# Designing a minibinder against a RidA family protein

The site on this RidA family protein poses a problem of mixed chemistry. Across its helices and loops, nonpolar side chains lie among charges of both signs, so a binder must cover greasy surface while accommodating acids and bases.

Target sequence: MPRTIIATEAAPATPPSYSQAVKAAGLIFVSGTAPIDPATGQLVKGPVQVQVAQCLRNISAILVAAGSSLEKAASATLIVADEGDFAGANEEWLKWFPDNLPARQGAKMPVRIADMKVSIAMIAEA

Starting binder, 64 residues: GSSREPVRVSLYPDEKEKELWVVVEYPDGTADIEVGPLDPEIVKKHVEAAEKLKKEKGVDVSIR

Predicted complex (target, then binder):
């Protein structure tokens, strides 16, 4: 099946170098998604739990635009700026995924981005 | 108010910055986000308002 580029104004715009998501091979590949409020275009500067929630709202909007949902998450990458925020990120994650847990990997951000504590990438079933 | 009813209210205390973050989520996936001081009386008022919404409208409430 051909690839479908997913773009929605209900989630933050991406830089010109990649898509919000791509639908291919029965899956939806969601790019690393920042905790930006799509209504204001601004980073939500809260504790890591608030930022995880915003990342997941943004990913949910992208998945819905692709005909899917967060309940169909299969894999995720939880990307933190500081390792001290991992526990708080995990705390919020478990509120969103109390069961049917997707596979998950962790990473450190390659560069410091002011006030950004977390971003999340995801693969979901179509 | 509004005819748009929230589906979830989440309260996030931030002890490091001494702030309370209040996030009200709606059925369309949008949210209203407020931040104020982490003060026991302010927290109590937000908790009471959230619990009233839970009781009266069935809103999901998350308090950390």
């Amino acid at each position: 099946m051909p690839r479908t580029i997913i773009a929605t104004e209900a989630a933050p715009a991406t830089p010109p170098s990649y898509s919000q998501a791509v639908k291919a091979a029965g899956l939806i590949f969601v790019s690393g998604t920042a905790p930006i409020d799509p209504a204001t275009g601004q980073l939500v500067k809260g504790p890591v739990q608030v930022q995880v929630a915003q990342c997941l709202r943004n990913i949910s909007a992208i998945l819905v635009a692709a005909g899917s949902s967060l309940e169909k998450a299969a894999s995720a990458t939880l990307i933190v700026a500081d390792e001290g925020d991992f526990a708080g990120a995990n705390e919020e994650w478990l509120k969103w995924f109390p069961d049917n847990l997707p596979a998950r990997q962790g990473a450190k951000m390659p560069v410091r981005i002011a006030d950004m504590k977390v971003s999340i990438a995801m693969i979901a079933e179509a | 108010g509004s005819s748009r009813e929230p589906v979830r209210v989440s309260l996030y205390p931030d002890e490091k910055e001494k702030e309370l973050w209040v996030v009200v989520e709606y059925p369309d996936g949008t949210a209203d986000i407020e931040v104020g001081p982490l003060d026991p009386e302010i927290v109590k008022k937000h908790v009471e308002a959230a619990e009233k919404l839970k009781k009266e409208k069935g809103v999901d409430v998350s308090i950390r």

Every structure and binding outcome here comes from computation, not experiment. Each mutant is compared with the parent sequence, the best design so far.

## 1. p.Arg8Leu and p.Tyr12Lys

This mutant is predicted to bind far more weakly, with no reliable pose. In the parent, binder Arg8 grazes target Trp96, while Tyr12 lies against target Gln49, Val50 and Glu92 and hydrogen-bonds to Glu92. Losing that ring is a plausible cause, though Leu8 may contribute.

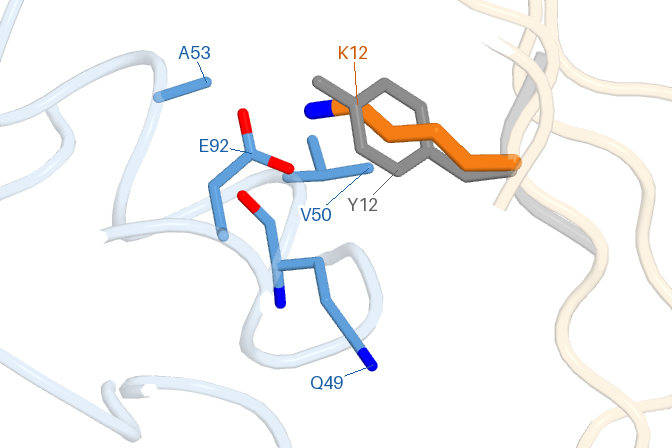
p.Tyr12Lys overlaid on the parent pose near target Gln49, Val50 and Glu92, with the old side chain gray, the new one orange and target residues blue. Throughout, dashed lines are the polar contacts of just the one model drawn; the text counts only contacts that most of the models share.

## 2. p.Val7Tyr, p.Glu25Asp and p.Ser62Asn

The calculation finds little difference. Binder position 7 makes no lasting contact either way, Asp25 keeps the salt bridge to target Arg57, and Asn62, like the serine, only brushes target Lys95. The parent stays.

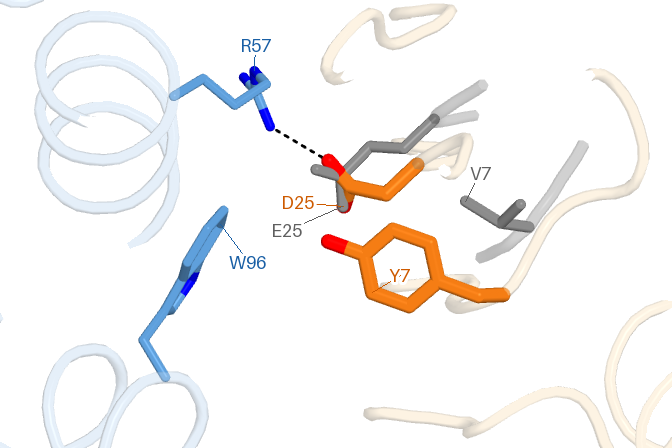
p.Glu25Asp and p.Val7Tyr, with target Arg57 and Trp96.

## 3. p.Arg8Trp and p.Ser62Asp

The pair is predicted to bind more tightly and is carried forward. Binder Trp8 rests against target Lys95 and Trp96, where arginine hardly reached Trp96. Asp62 forms a salt bridge with Lys95, despite nearby target Glu92, and binder Tyr12 gains a hydrogen bond to Lys95. Added aromatic surface and charge pairing could both help.

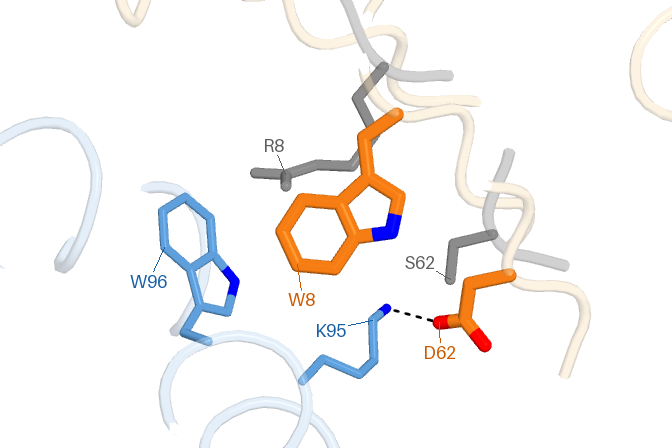
p.Arg8Trp and p.Ser62Asp beside target Lys95 and Trp96.

## 4. p.Tyr12Phe and p.Glu25Tyr

The calculation strongly disfavors this mutant and cannot place it reliably. Binder Phe12 lacks the hydroxyl that bonded to target Glu92 and Lys95, while Tyr25 lacks the charge that paired with target Arg57. Either loss could matter.

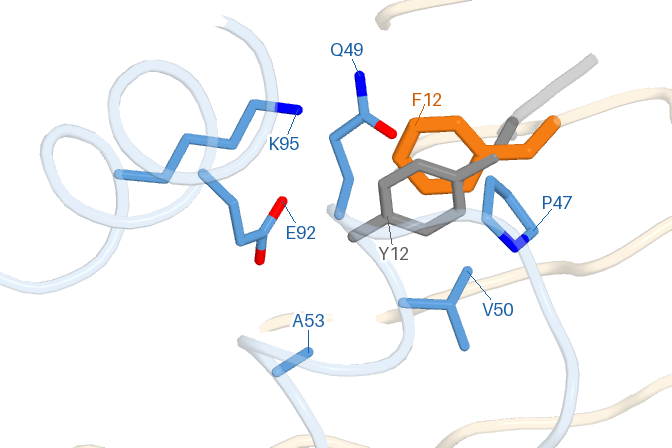
p.Tyr12Phe among target Gln49, Val50, Glu92 and Lys95.

## 5. p.Tyr12Glu and p.Asp14Asn

Predicted binding is much weaker, and the pose is uncertain. Binder Glu12 would replace a ring with an acid beside target Glu92, probably inviting repulsion. Asn14 also neutralizes the residue that lay against target Pro47.

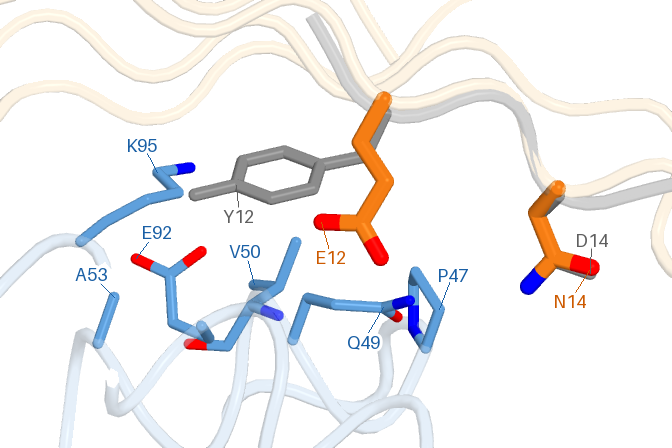
p.Tyr12Glu and p.Asp14Asn overlaid on the parent pose, near target Pro47, Val50 and Glu92.

## 6. p.Trp8Tyr, p.Ser10Lys and p.Asp14Met

These substitutions are heavily disfavored, yielding no dependable complex. Binder Tyr8 offers target Lys95 and Trp96 a smaller ring, Lys10 could bring a positive charge near Lys95, and Met14 changes the partner of target Pro47. Their effects cannot be separated.

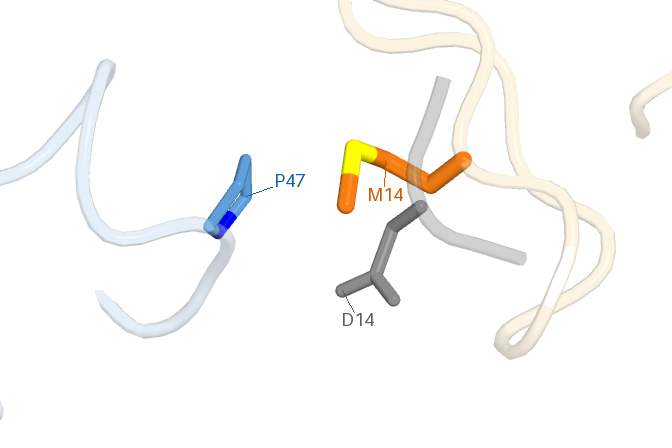
p.Asp14Met beside target Pro47.

## 7. p.Tyr12Ser and p.Val23Asp

This mutant is expected to bind far more weakly, with its placement unresolved. Binder Ser12 keeps a hydroxyl but probably cannot span target Gln49, Val50 and Glu92. Asp23 replaces a valine that skimmed target Arg57, and aspartate generally suits a β-strand less well.

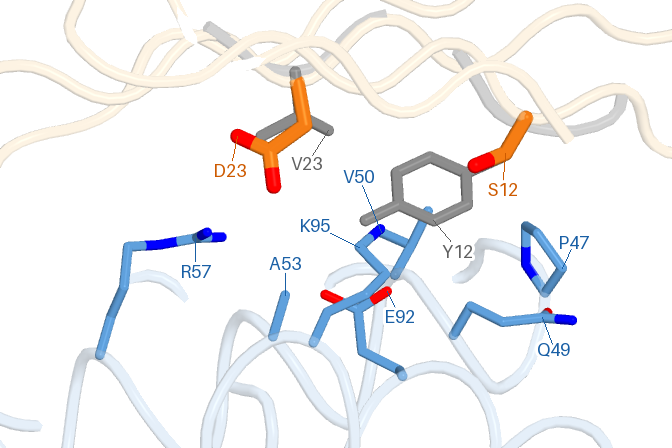
p.Tyr12Ser and p.Val23Asp overlaid on the parent pose, with target Val50, Arg57 and Glu92.

## 8. p.Glu25Val and p.Ala31Tyr

The calculation disfavors the pair by a wide margin and finds no trustworthy pose. Both binder positions originally meet target Arg57. Valine cannot form the salt bridge, and tyrosine may crowd the space that alanine filled.

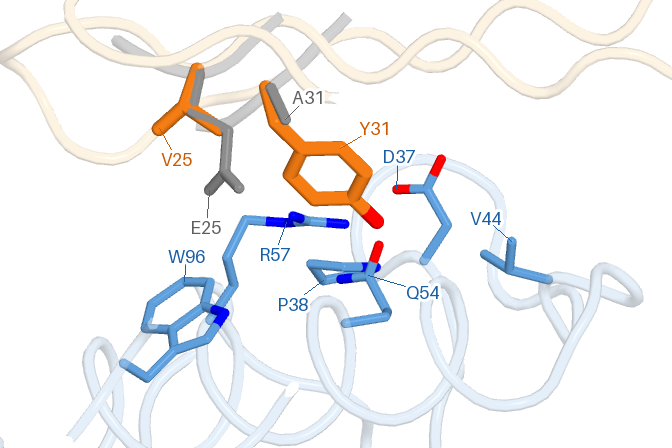
p.Ala31Tyr and p.Glu25Val overlaid on the parent pose, around target Gln54, Arg57 and Trp96.

## 9. p.Asp14His and p.Asp62Glu

Much weaker binding is predicted, without a settled pose. Binder His14 brings a ring where aspartate met target Pro47. Glu62 keeps the charge that paired with target Lys95 but extends it by one carbon. The parent's contacts do not explain so large a drop.

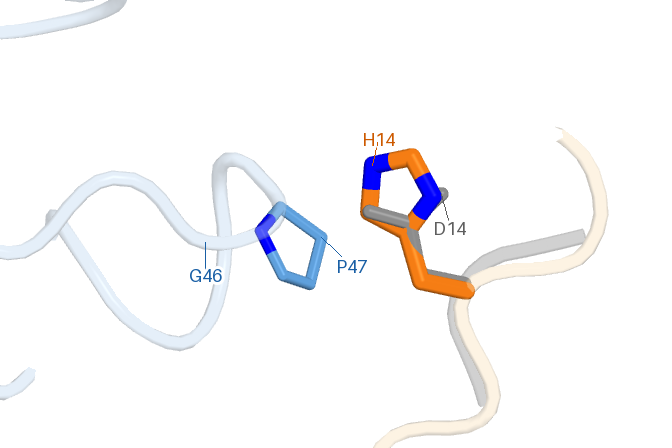
p.Asp14His overlaid on the parent pose, beside target Gly46 and Pro47.

## 10. p.Thr30Glu, p.Ile33Asp and p.Asp62Gln

This combination is strongly disfavored and cannot be positioned with confidence. Binder Thr30 only grazed target Arg57. More suspect are Asp33, which puts a charge where isoleucine met nonpolar target Val44, and Gln62, which cannot form a salt bridge with target Lys95.

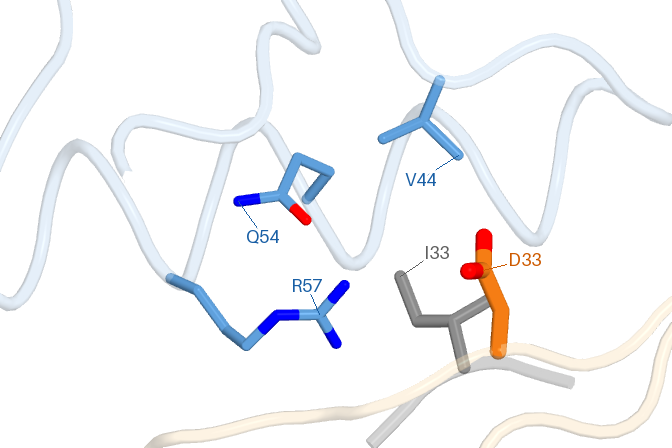
p.Ile33Asp near target Val44, Gln54 and Arg57.

## 11. p.Tyr12Val and p.Glu25Met

The mutant is predicted to bind far more weakly, and no credible pose emerges. Both new binder side chains are nonpolar, so neither the hydrogen bonds to target Glu92 and Lys95 nor the salt bridge to target Arg57 can be kept. Greasy surface alone seems insufficient.

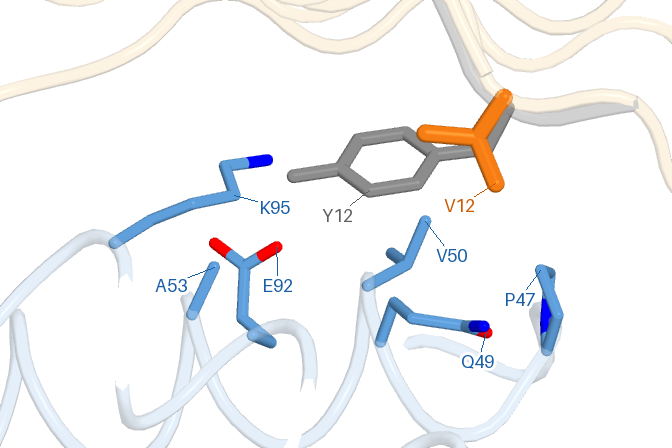
p.Tyr12Val overlaid on the parent pose, among target Gln49, Val50, Glu92 and Lys95.

## 12. p.Glu25Asn

This single substitution is disfavored. Binder Asn25 hydrogen-bonds to target Arg57, but the salt bridge and the contact with target Trp96 disappear, as does the bond from binder Tyr12 to target Lys95. A neutral amide appears a poorer partner for arginine than an acid.

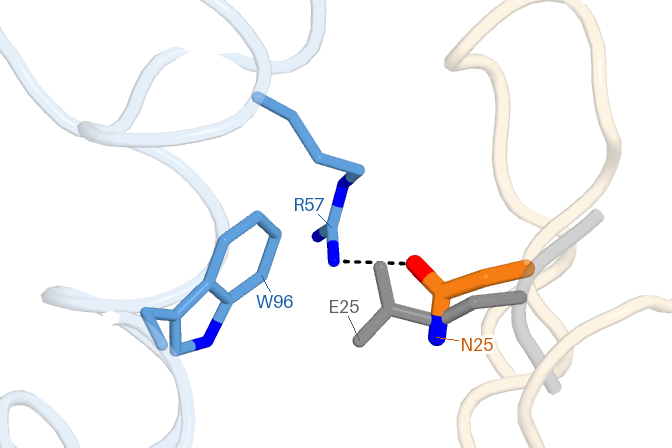
p.Glu25Asn with target Arg57 and Trp96.

## 13. p.Glu25Asp

The mutant is predicted to bind more tightly and becomes the parent sequence. Binder Asp25 keeps the salt bridge to target Arg57 while giving up target Trp96. Since similarly sized asparagine fared worse, charge seems to be what counts, and the shorter acid may pair with less loss of flexibility. Mutant 2 showed no gain with this substitution, but had other changes and a different parent.

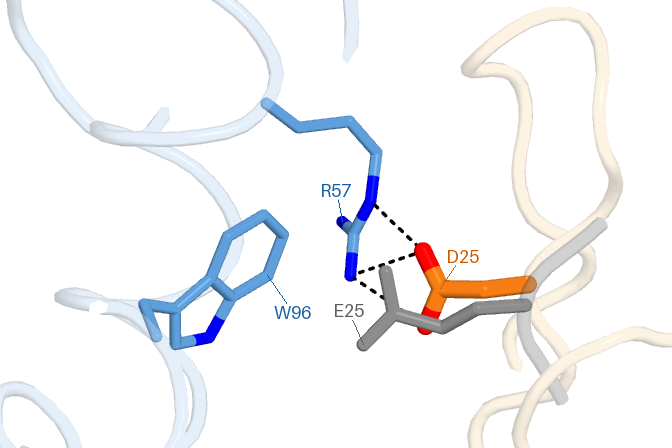
p.Glu25Asp with target Arg57 and Trp96.

## 14. p.Pro13Lys

Predicted binding is essentially unchanged, so the parent is kept. Although binder position 13 lies between two interface residues, neither proline nor lysine makes lasting contact with the target.

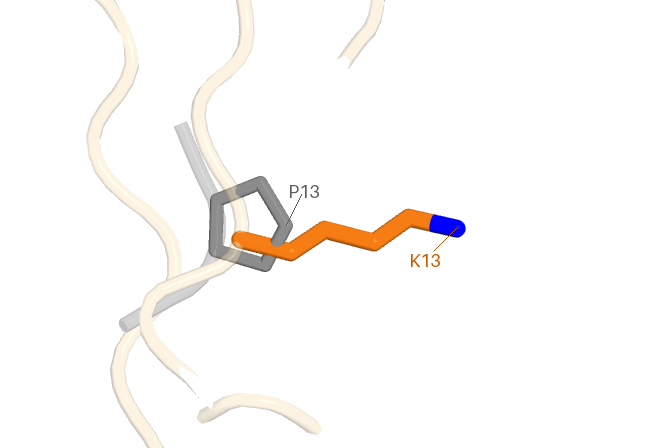
p.Pro13Lys, with no target residue close enough to draw.

## 15. p.Asp14Ser and p.Asp25Glu

The calculation strongly disfavors this pair. Binder Ser14 loses touch with target Pro47, while Glu25 keeps the bridge to target Arg57 and regains target Trp96. Restoring glutamate undoes the earlier gain, and the larger size of this drop suggests that losing Asp14 also costs something.

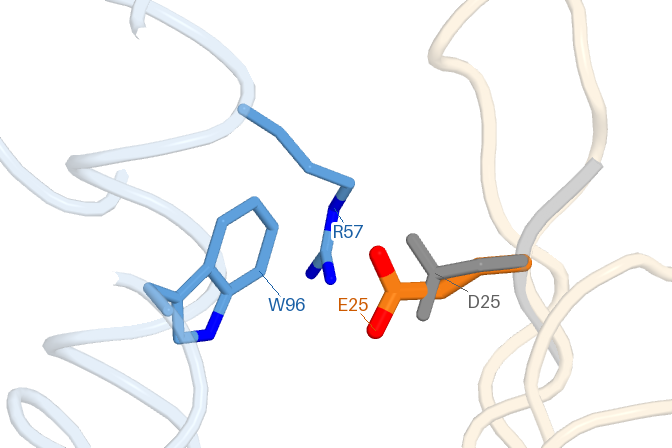
p.Asp25Glu with target Arg57 and Trp96.

## 16. p.Lys18Gly, p.Pro27Lys and p.Arg64Asp

This mutant is favored and is carried forward. Binder positions 18 and 27 stay clear of the target. Arg64 formed salt bridges with target Glu91 and Glu92 but sat near Lys95; Asp64 reverses this, pairing with Lys95 close to both acids. Binder Ser10 and Tyr12 lose hydrogen bonds to Lys95, and Asp62 is no longer close to Glu92. With such mixed changes, the contacts leave the gain unexplained.

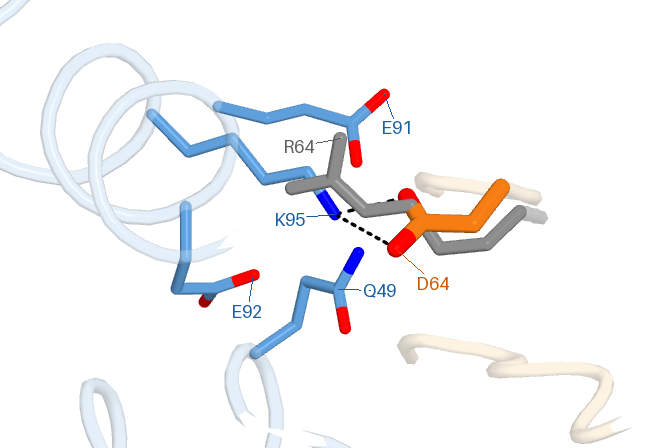
p.Arg64Asp near target Glu91, Glu92 and Lys95.

## 17. p.Val35Ser and p.Asp60Lys

Tighter binding is predicted, making this the new parent sequence. Binder position 35 has no lasting target contact before or after, and Lys60 merely brushes target Lys95, which aspartate did not reach. These contacts offer no clear reason for the improvement.

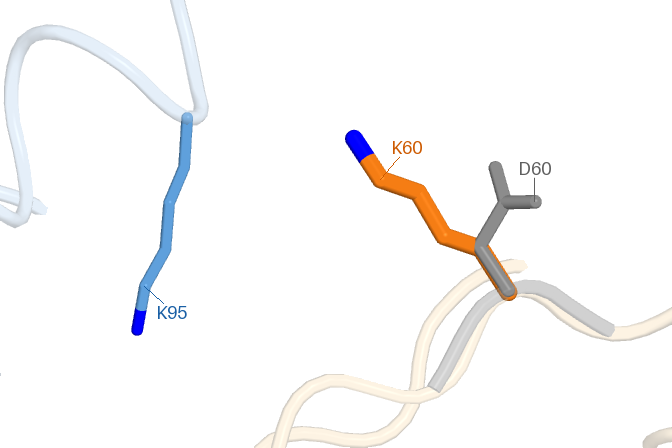
p.Asp60Lys near target Lys95.

## 18. p.Ala31Leu and p.Ile33Met

The mutant is predicted to bind much more weakly and lacks a reliable pose. Binder Leu31 adds bulk where alanine met target Arg57, and Met33 replaces a branched side chain against target Val44 with a flexible one. Both remain nonpolar, so shape may be the difficulty.

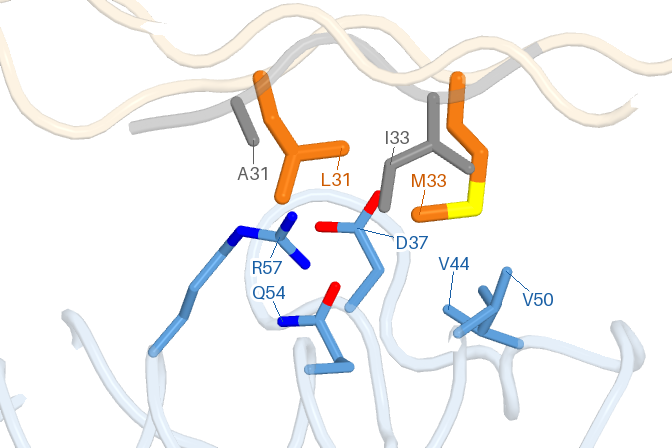
p.Ile33Met and p.Ala31Leu near target Val44, Val50 and Arg57.

## What this target wants from a binder

The best design is mutant 17, which the calculation favors greatly over the start and models with a confident interface. It carries p.Arg8Trp, p.Lys18Gly, p.Glu25Asp, p.Pro27Lys, p.Val35Ser, p.Asp60Lys, p.Ser62Asp and p.Arg64Asp.

Final sequence: GSSREPVWVSLYPDEKEGELWVVVDYKDGTADIESGPLDPEIVKKHVEAAEKLKKEKGVKVDID

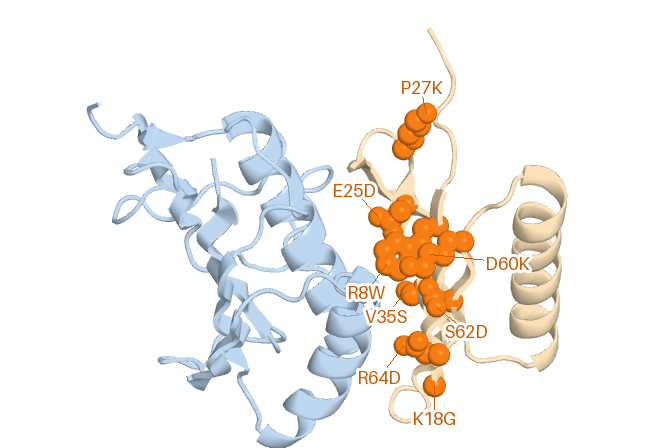
The final complex, with the target pale blue, the binder pale orange and side chains that differ from the start as orange spheres.

The predictions favor a binder with aromatic side chains on its first two strands: Trp8 against target Lys95 and Trp96, Tyr12 across target Gln49, Val50 and Glu92 with a hydrogen bond to Glu92, and the untested Trp21 over target Lys45, Gly46, Pro47 and Val50.

They also favor acids facing the target's bases. The clearest case is binder Asp25 with target Arg57; Asp62 and Asp64 meet target Lys95, though neither was tested alone. Completing the interface are binder Asp14 against target Pro47, small Ala31 against Arg57 and branched Ile33 against target Val44.

The calculations argue against removing the charge at binder position 25. Replacing Tyr12, Asp14 or Ile33, or enlarging Ala31, also looks best avoided: every such mutant is strongly disfavored, although each carries other substitutions too.